Changing a Nanobody Against the FecR N-Terminal Domain, Residue by Residue

A glutamate set among mostly greasy helical residues is the most distinctive feature of this binding site. It belongs to the FecR N-terminal domain-containing protein of Nitrosospira briensis, and the binder is a nanobody, a single antibody domain that reaches its target mainly through three loops, CDR1 to CDR3. The structures and the effects on binding described here are all a prediction model's reasonable guesses; none was measured.

Target sequence: MAGVQREDIVWKTAVEWVIREHGSSNSADLKELIAWLNQDSSHRAAYEEASRIWLLAVFVPSSTPPSNE
Starting nanobody sequence: QVQLVETGGGLVQTGGSLRLSCKASGRTSSIHDLGWFRQAPGKERDFVAKITVAIDFPTYADSVKGRFTISRDNASNMVYLLMNNLKPEDTAVYYCAAAVRVPIGGGGVTWKGYWGQGTQVTVSS

Computed backbone of the complex, before any changes:
Amino acid sequence: MAGVQREDIVWKTAVEWVIREHGSSNSADLKELIAWLNQDSSHRAAYEEASRIWLLAVFVPSSTPPSNE
Amino acid sequence: QVQLVETGGGLVQTGGSLRLSCKASGRTSSIHDLGWFRQAPGKERDFVAKITVAIDFPTYADSVKGRFTISRDNASNMVYLLMNNLKPEDTAVYYCAAAVRVPIGGGGVTWKGYWGQGTQVTVSS
């Protein structure tokens, strides 16, 4: 339990960044995001996964049959 | 609003390379993510790669990391997918895709996804 707490924090931080940049973000926020991504490869990996999930959500229709459009 | 046009598909041998291009036009300043999906016969449309435009940050599907490179030309709203070391399982229709931020009244936003018409990539053994 305690051994996964840092990965949880990194993941939550990445998700928060994705939400902020897709809501309303400014140039200062983007500069801070870039700095955070450059601190550690785990930050980049988490951000990659969170941003991929968000992109998929944009294209998923809520009431459409199995094929994607 | 946003139009996407792909070019560069074709037939290539295993181990070969292709470069796909996608030109975005219309309200391109509203594009947040620009990238590529692909759909193999009988399969769902799968994510390949994208760039988060504001920070120029690439994201790849695991199956293409190390072989595919996405890049963007800031001035022309072009996105490119350089595909190296192609395999028969890369055979698919490749679609350019854009996620666009759309302001709504009262300071809120909504999101729209746009697709190109697709370009066929066939990798022969």

Residues are numbered sequentially along each chain, not by an antibody scheme. The glutamate is the target's Glu48. In the starting model, the binder's Lys65 formed a salt bridge with it, and Phe57 of CDR2 packed against it and its neighbors Leu37, Arg44 and Tyr47. Nearby, the binder's Ile55 sat on the target's Leu30, Leu33, Ile34 and Tyr47. CDR1 and CDR3 covered the target's His22, Trp54, Val58 and Phe59. Each variant below was compared with the current lead, and replaced it only if predicted to bind better.

The first variant changed histidine 32 to isoleucine in CDR1. The histidine packed on the target's Glu21 and His22 and hydrogen-bonded to His22. In this model, the change appeared to leave the binder better at binding the target, so isoleucine 32 was carried forward. It kept only the packing on His22. A plausible reason is that a greasy side chain suits this spot better than a polar one, even at the cost of a hydrogen bond.

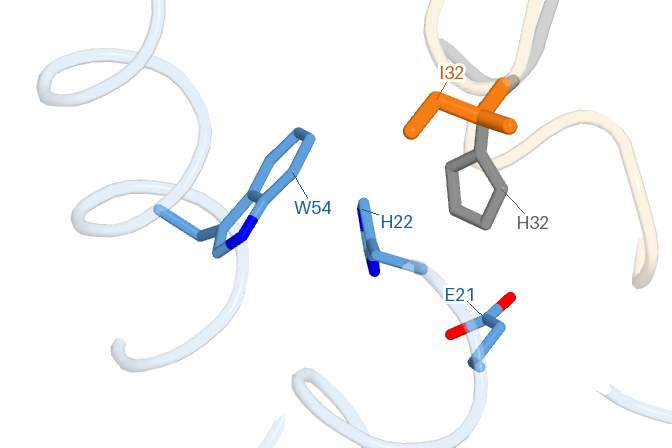
Histidine 32 to isoleucine, near the target's Glu21, His22 and Trp54, with the old side chain gray, the new one orange and the target's residues blue. In every panel, a dashed line is a polar contact in that particular model; some don't hold up in repeat predictions, and the text doesn't count them.

Next, aspartate 33 to serine, also in CDR1. The aspartate hydrogen-bonded to the target's His22 and packed on Leu55. Quick pass on the change: it seemed to hurt predicted binding. Serine only grazed the target's Trp54 and Leu55, although the binder's Arg101 gained packing on Gly23. Serine is shorter and uncharged, which probably cost the link to His22.

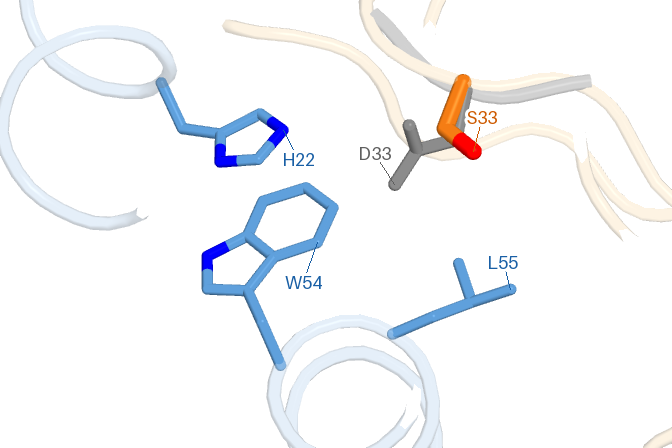
Aspartate 33 to serine, near the target's His22, Trp54 and Leu55.

A four-part variant followed: alanine 54 to glycine and phenylalanine 57 to leucine in CDR2, with valine 100 to leucine and lysine 112 to glutamate in CDR3. Ala54 packed on the target's Leu30, Phe57 on Leu37, Arg44, Tyr47 and Glu48; Val100 made no steady contact and Lys112 only skimmed Val58. The set was predicted to be unfavorable for binding. Leu57 kept only Tyr47, Gly54 touched nothing steadily, and the binder's Lys50 lost its hydrogen bond to the target's Ser51. Lost side-chain surface in CDR2 may explain this, but the changes cannot be separated.

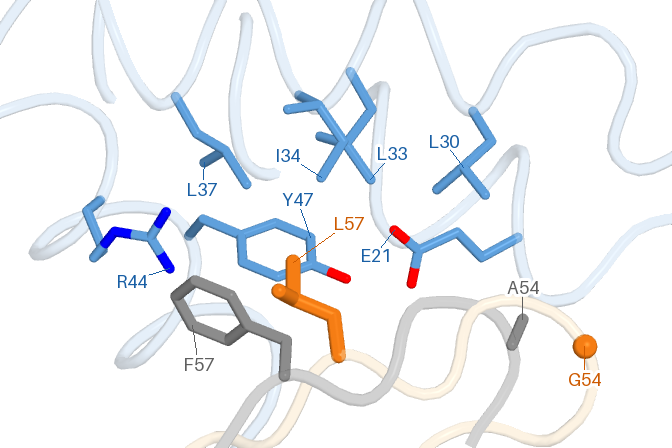
Phenylalanine 57 to leucine and alanine 54 to glycine, near the target's Leu30, Leu37, Arg44 and Tyr47.

Lysine 112 to arginine was then tried alone. The lysine, in CDR3, merely skimmed the target's Val58. Bottom line on the change: predicted binding unaffected, and the current lead stayed. Arginine skimmed Val58 in the same way, and since both side chains are positively charged, little of the chemistry had changed.

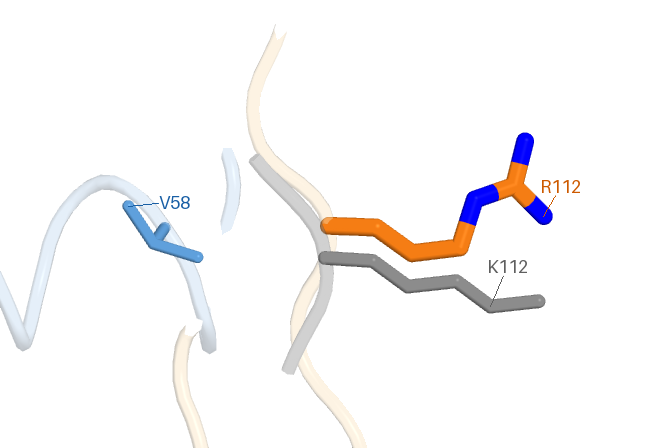
Lysine 112 to arginine, beside the target's Val58.

Position 32 came up again with isoleucine 32 to tyrosine, replacing a side chain that packed on the target's His22. Following this change, the binder was expected to bind the target less tightly than the current lead. Tyrosine touched both Glu21 and His22, but elsewhere the binder's Ala99 lost its packing on Val58 and Arg101 a hydrogen bond to the backbone of His22. The larger ring may have disturbed its neighbors.

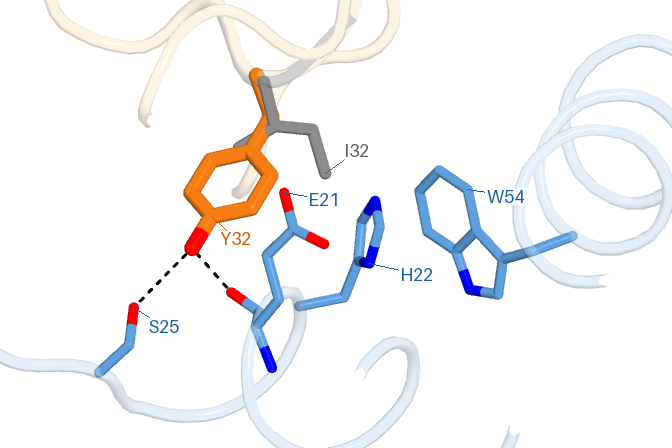
Isoleucine 32 to tyrosine, near the target's Glu21, His22, Ser25 and Trp54.

Another variant combined aspartate 33 to asparagine, threonine 59 to tyrosine, arginine 101 to phenylalanine and tyrosine 114 to threonine. Asp33 held the target's His22 and Leu55; Thr59, in CDR2, packed on Glu48 and hydrogen-bonded to Ser51; Arg101, in CDR3, hydrogen-bonded to the backbone of Glu21, His22 and Gly23; Tyr114 brushed Phe59. In this model, the set appeared to leave the binder much worse at binding the target. The model gave no trustworthy placement, so new contacts cannot be read. Losing the charges of Asp33 and Arg101 may have contributed, but no single change can be blamed.

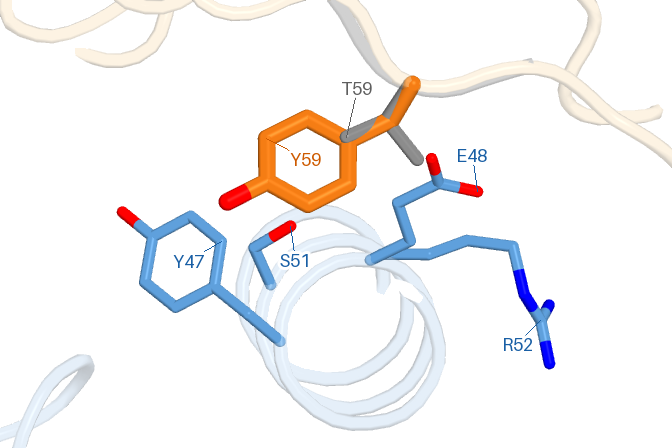
Threonine 59 to tyrosine, with the variant laid onto the earlier design's pose, near the target's Tyr47, Glu48, Ser51 and Arg52.

Isoleucine 32 to phenylalanine tested a ring without tyrosine's hydroxyl, again in place of packing on the target's His22. Quick pass on the change: it seemed to hurt predicted binding. Phenylalanine packed on Glu21 and His22, while Arg101 again lost its hydrogen bond to the backbone of His22. As tyrosine had fared poorly too, the ring's bulk is a likelier culprit than the hydroxyl.

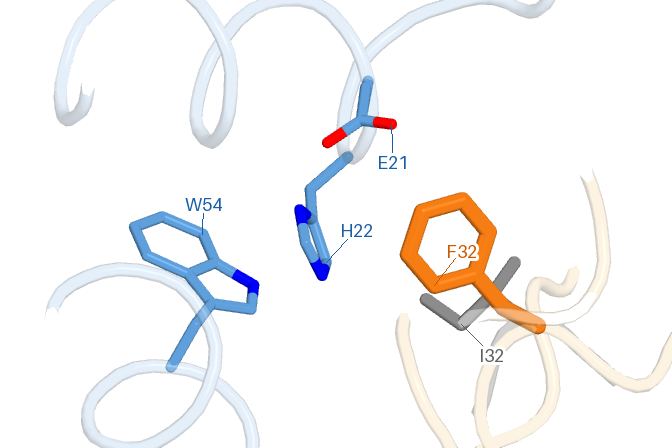
Isoleucine 32 to phenylalanine, near the target's Glu21, His22 and Trp54.

In CDR2, phenylalanine 57 to isoleucine removed the ring that packed on the target's Leu37, Arg44, Tyr47 and Glu48. The change was predicted to be strongly unfavorable for binding. Isoleucine reached only Leu33, and the binder's Lys50 and Arg101 each lost a hydrogen bond, to Ser51 and to the backbone of Glu21. The smaller, non-aromatic side chain probably could not cover the same surface.

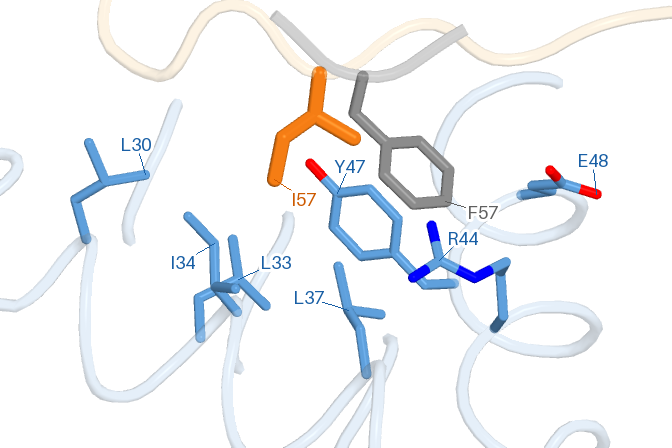
Phenylalanine 57 to isoleucine, near the target's Leu33, Leu37, Arg44, Tyr47 and Glu48.

Two positions earlier, isoleucine 55 to tyrosine replaced a side chain packed on the target's Leu30, Leu33, Ile34 and Tyr47. Bottom line on the change: far poorer predicted binding. Tyrosine packed on Glu21, Ser27, Leu30 and Leu33, giving up Ile34 and Tyr47. The binder's Asp62 also came close to Glu48, where like charges repel. Tyrosine is bulkier and more polar than isoleucine, and may simply have fit this greasy patch badly.

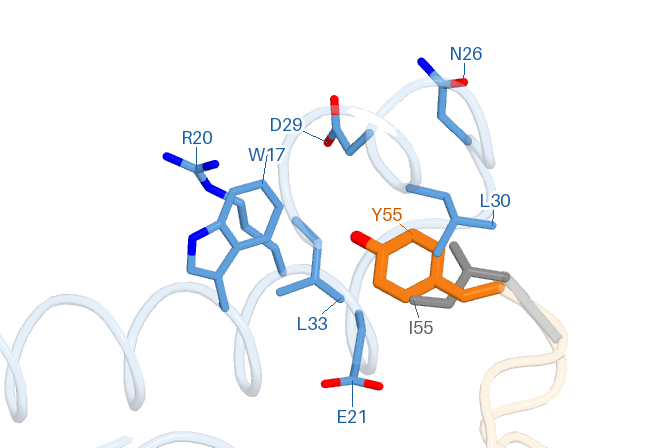
Isoleucine 55 to tyrosine, with the old binder laid onto the new pose, near the target's Glu21, Leu30 and Leu33.

The next set joined isoleucine 32 to methionine, threonine 59 to arginine, arginine 101 to lysine and glycine 113 to phenylalanine. Ile32 packed on the target's His22; Thr59 met Glu48 and Ser51; Arg101 held the backbone of Glu21, His22 and Gly23; Gly113, in CDR3, brushed Val58 and Phe59. Following these changes, the binder was expected to bind the target much less tightly than the current lead. No reliable pose emerged, so the contacts offer no explanation and the blame cannot be divided.

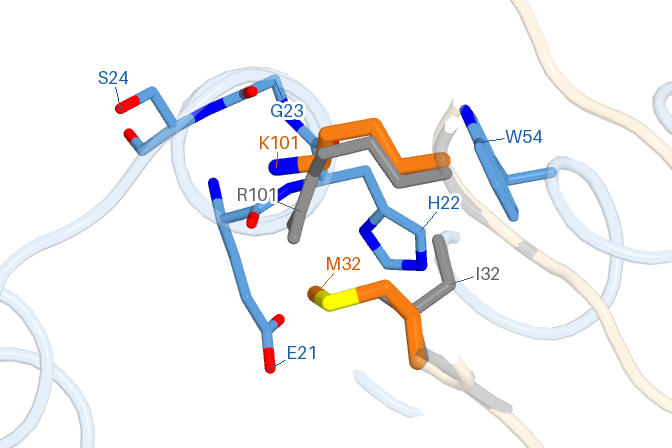
Arginine 101 to lysine and isoleucine 32 to methionine, with the variant laid onto the earlier design's pose, near the target's Glu21, His22, Gly23 and Trp54.

Proline 58 to arginine altered a CDR2 residue that barely met the target's Glu48. In this model, the change appeared to leave the binder no better or worse at binding the target. Arginine still barely met Glu48, so its positive charge found no firm partner. The backbone of the binder's Tyr60 gained a hydrogen bond to Glu48 while Lys50 lost its bond to Ser51, a possible trade-off.

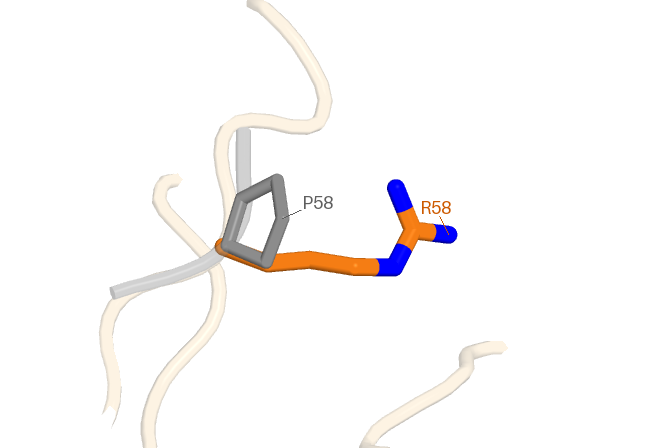
Proline 58 to arginine, with no target residue close enough to be drawn.

In CDR3, tyrosine 114 to proline replaced a side chain that brushed the target's Phe59. Quick pass on the change: it seemed to hurt predicted binding badly. The whole pose shifted, proline made no steady contact, and the binder's Asp33, Phe37 and Phe47 lost packing on Leu55, Leu56 and Arg52 respectively. Proline restricts the backbone, so it may have reshaped the loop.

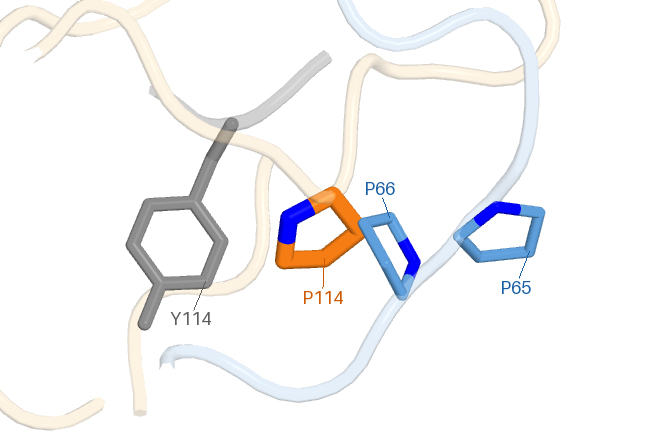
Tyrosine 114 to proline, with the old binder laid onto the new pose, near the target's Pro65 and Pro66.

Alanine 54 to tyrosine enlarged a small CDR2 side chain that packed on the target's Leu30. The change was predicted to be unfavorable for binding. Tyrosine kept Leu30 and added Ser25, so the contacts do not explain the loss; crowding by the larger side chain is only a possibility.

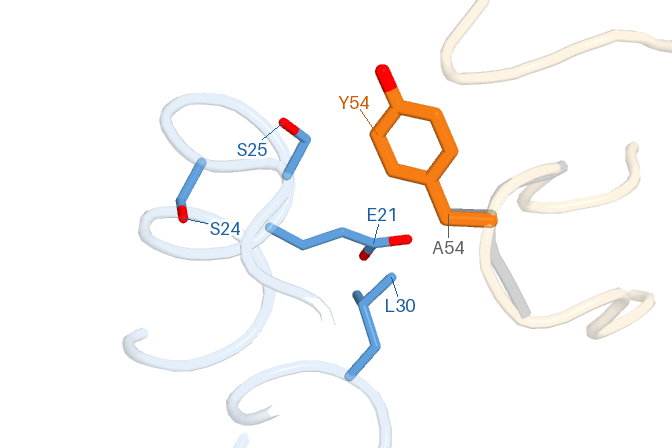
Alanine 54 to tyrosine, near the target's Glu21, Ser24, Ser25 and Leu30.

Tryptophan 111 to tyrosine came next, in CDR3. The tryptophan packed on the target's His22 and Trp54 and hydrogen-bonded to the backbone of His22. Bottom line on the change: improved predicted binding, and tyrosine 111 joined isoleucine 32 in the current lead. Tyrosine kept both packing contacts and hydrogen-bonded to the backbone of Gly23 instead, while the binder's Asp33 and Arg101 gained packing on His22 and Gly23. A smaller aromatic with a polar hydroxyl may suit this spot better.

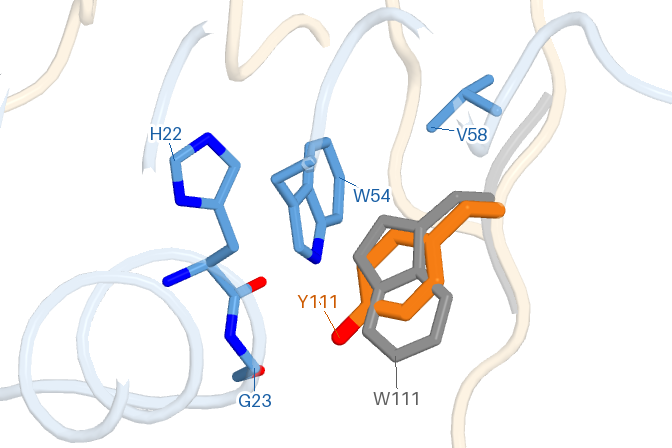
Tryptophan 111 to tyrosine, near the target's His22, Gly23, Trp54 and Val58.

Another four-part variant made aspartate 56 to glycine, phenylalanine 57 to tyrosine, valine 102 to isoleucine and lysine 112 to arginine. Phe57 packed on the target's Leu37, Arg44, Tyr47 and Glu48; Lys112 skimmed Val58; Asp56 and Val102 made no steady contact. Following these changes, the binder was expected to bind the target more tightly, and all four were carried forward. Tyr57 gave up Arg44 but hydrogen-bonded to Glu48, and the binder's Thr52 gained a hydrogen bond to Glu21. The added hydroxyl is a plausible contributor, though the set does not isolate it.

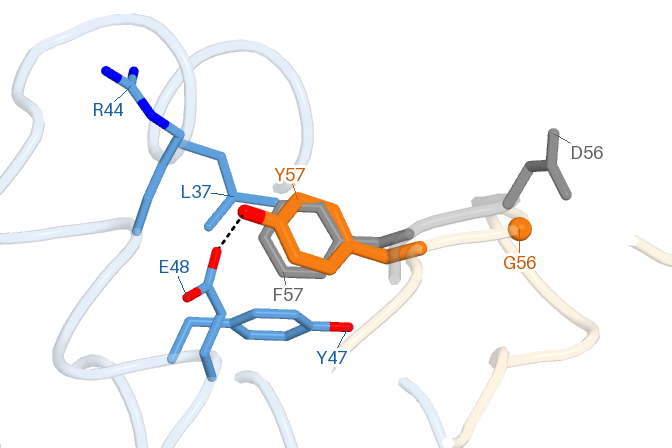
Phenylalanine 57 to tyrosine and aspartate 56 to glycine, near the target's Leu37, Arg44, Tyr47 and Glu48.

Tyrosine 57 to leucine then tested that position alone, where the ring packed on the target's Leu37, Tyr47 and Glu48 and hydrogen-bonded to Glu48. In this model, the change appeared to leave the binder worse at binding the target. Leucine kept only Tyr47. It has neither a ring nor a polar group, which fits the lost contacts.

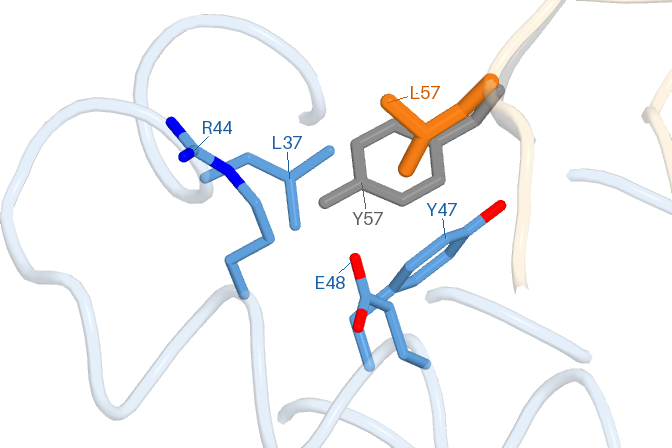
Tyrosine 57 to leucine, near the target's Leu37, Arg44, Tyr47 and Glu48.

A further set took tyrosine 57 to threonine, isoleucine 102 to valine, arginine 112 to serine and glycine 113 to phenylalanine. Tyr57 made the contacts just described, Ile102 none that were steady, and Arg112 and Gly113 only light ones, with Val58 and with Val58 and Phe59. Quick pass on the set: it seemed to hurt predicted binding badly. Thr57 kept only Tyr47, while Phe113 packed on Val58 and Phe59. Threonine's small size probably cost contact, but the changes came together.

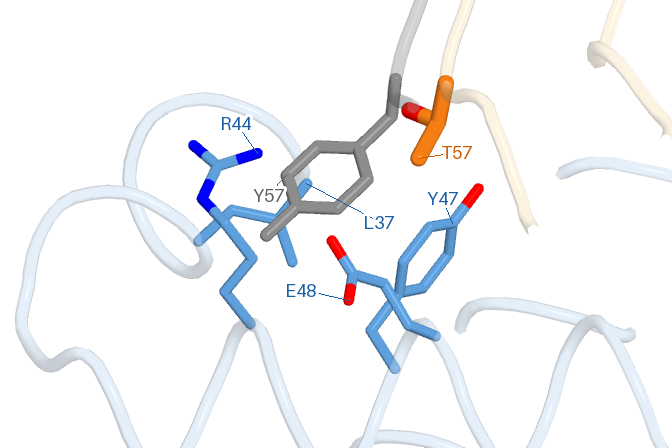
Tyrosine 57 to threonine, near the target's Leu37, Arg44, Tyr47 and Glu48.

The last variant combined isoleucine 55 to serine, tyrosine 57 to tryptophan, alanine 97 to isoleucine and arginine 101 to lysine. Ile55 packed on the target's Glu21, Leu30, Leu33 and Ile34; Tyr57 held Leu37, Tyr47 and Glu48; Ala97, in CDR3, packed on Phe59; Arg101 packed on Gly23 and hydrogen-bonded to Ser24. The set was predicted to be strongly unfavorable for binding. Ser55 hydrogen-bonded to Glu21 but lost its greasy packing, a likely cost. Trp57 still hydrogen-bonded to Glu48, Ile97 added Leu55, and Lys101 held the backbone of Gly23, so the blame stays shared.

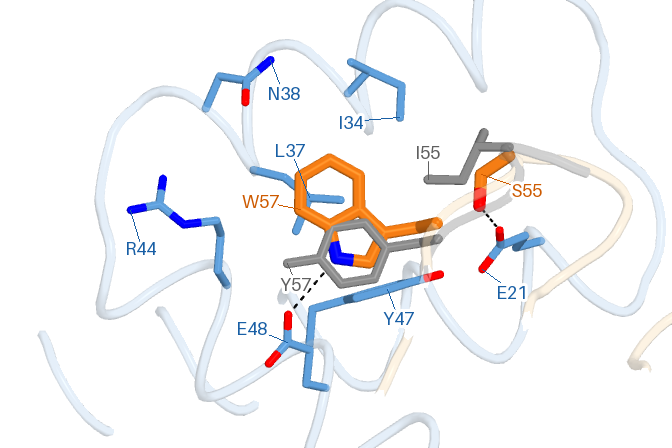
Tyrosine 57 to tryptophan and isoleucine 55 to serine, near the target's Glu21, Ile34, Leu37, Tyr47 and Glu48.

The best design overall was therefore the one with isoleucine 32, glycine 56, tyrosine 57, isoleucine 102, tyrosine 111 and arginine 112. It was predicted to bind far better than the starting nanobody, with a confidently modelled interface.

Final nanobody sequence: QVQLVETGGGLVQTGGSLRLSCKASGRTSSIIDLGWFRQAPGKERDFVAKITVAIGYPTYADSVKGRFTISRDNASNMVYLLMNNLKPEDTAVYYCAAAVRIPIGGGGVTYRGYWGQGTQVTVSS

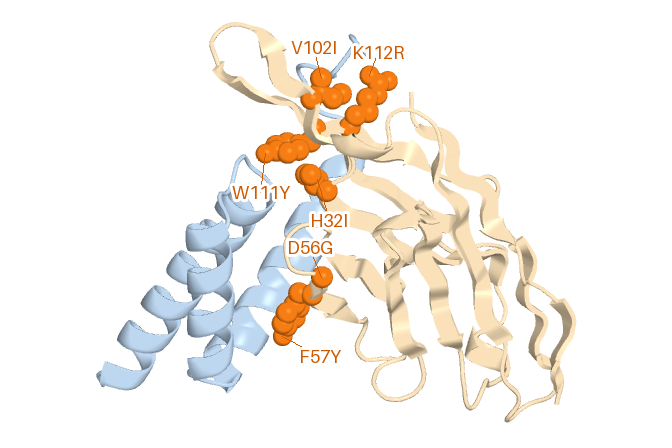
The whole final complex, with the target pale blue, the binder pale orange and the side chains that differ from the start shown as orange spheres.

What does this target want from a binder? The predictions favor a mid-sized greasy side chain at position 32, beside the target's His22: isoleucine outdid histidine, tyrosine and phenylalanine. They favor keeping aspartate at 33, where it can hydrogen-bond to His22. At 55, isoleucine suits the greasy patch of Leu30, Leu33 and Ile34; tyrosine did badly there, and serine failed only as part of a set. At 54, small alanine was favored over tyrosine, while glycine's effect remains tangled with other changes.

Position 57 calls for a broad aromatic side chain over Leu37, Tyr47 and Glu48. Isoleucine and leucine each fell short alone, and tyrosine, which can also hydrogen-bond to Glu48, was favored, though its gain over phenylalanine arrived alongside three other changes. At 111, tyrosine was preferred to tryptophan near His22 and Trp54. Arginine 101 is best left alone, with some doubt, because its replacements were tested only in sets. Proline at 114 is best avoided. Positions 58 and 112 barely met the target, and the single changes tried there made no predicted difference, so effort is better spent on the residues that carry the interface.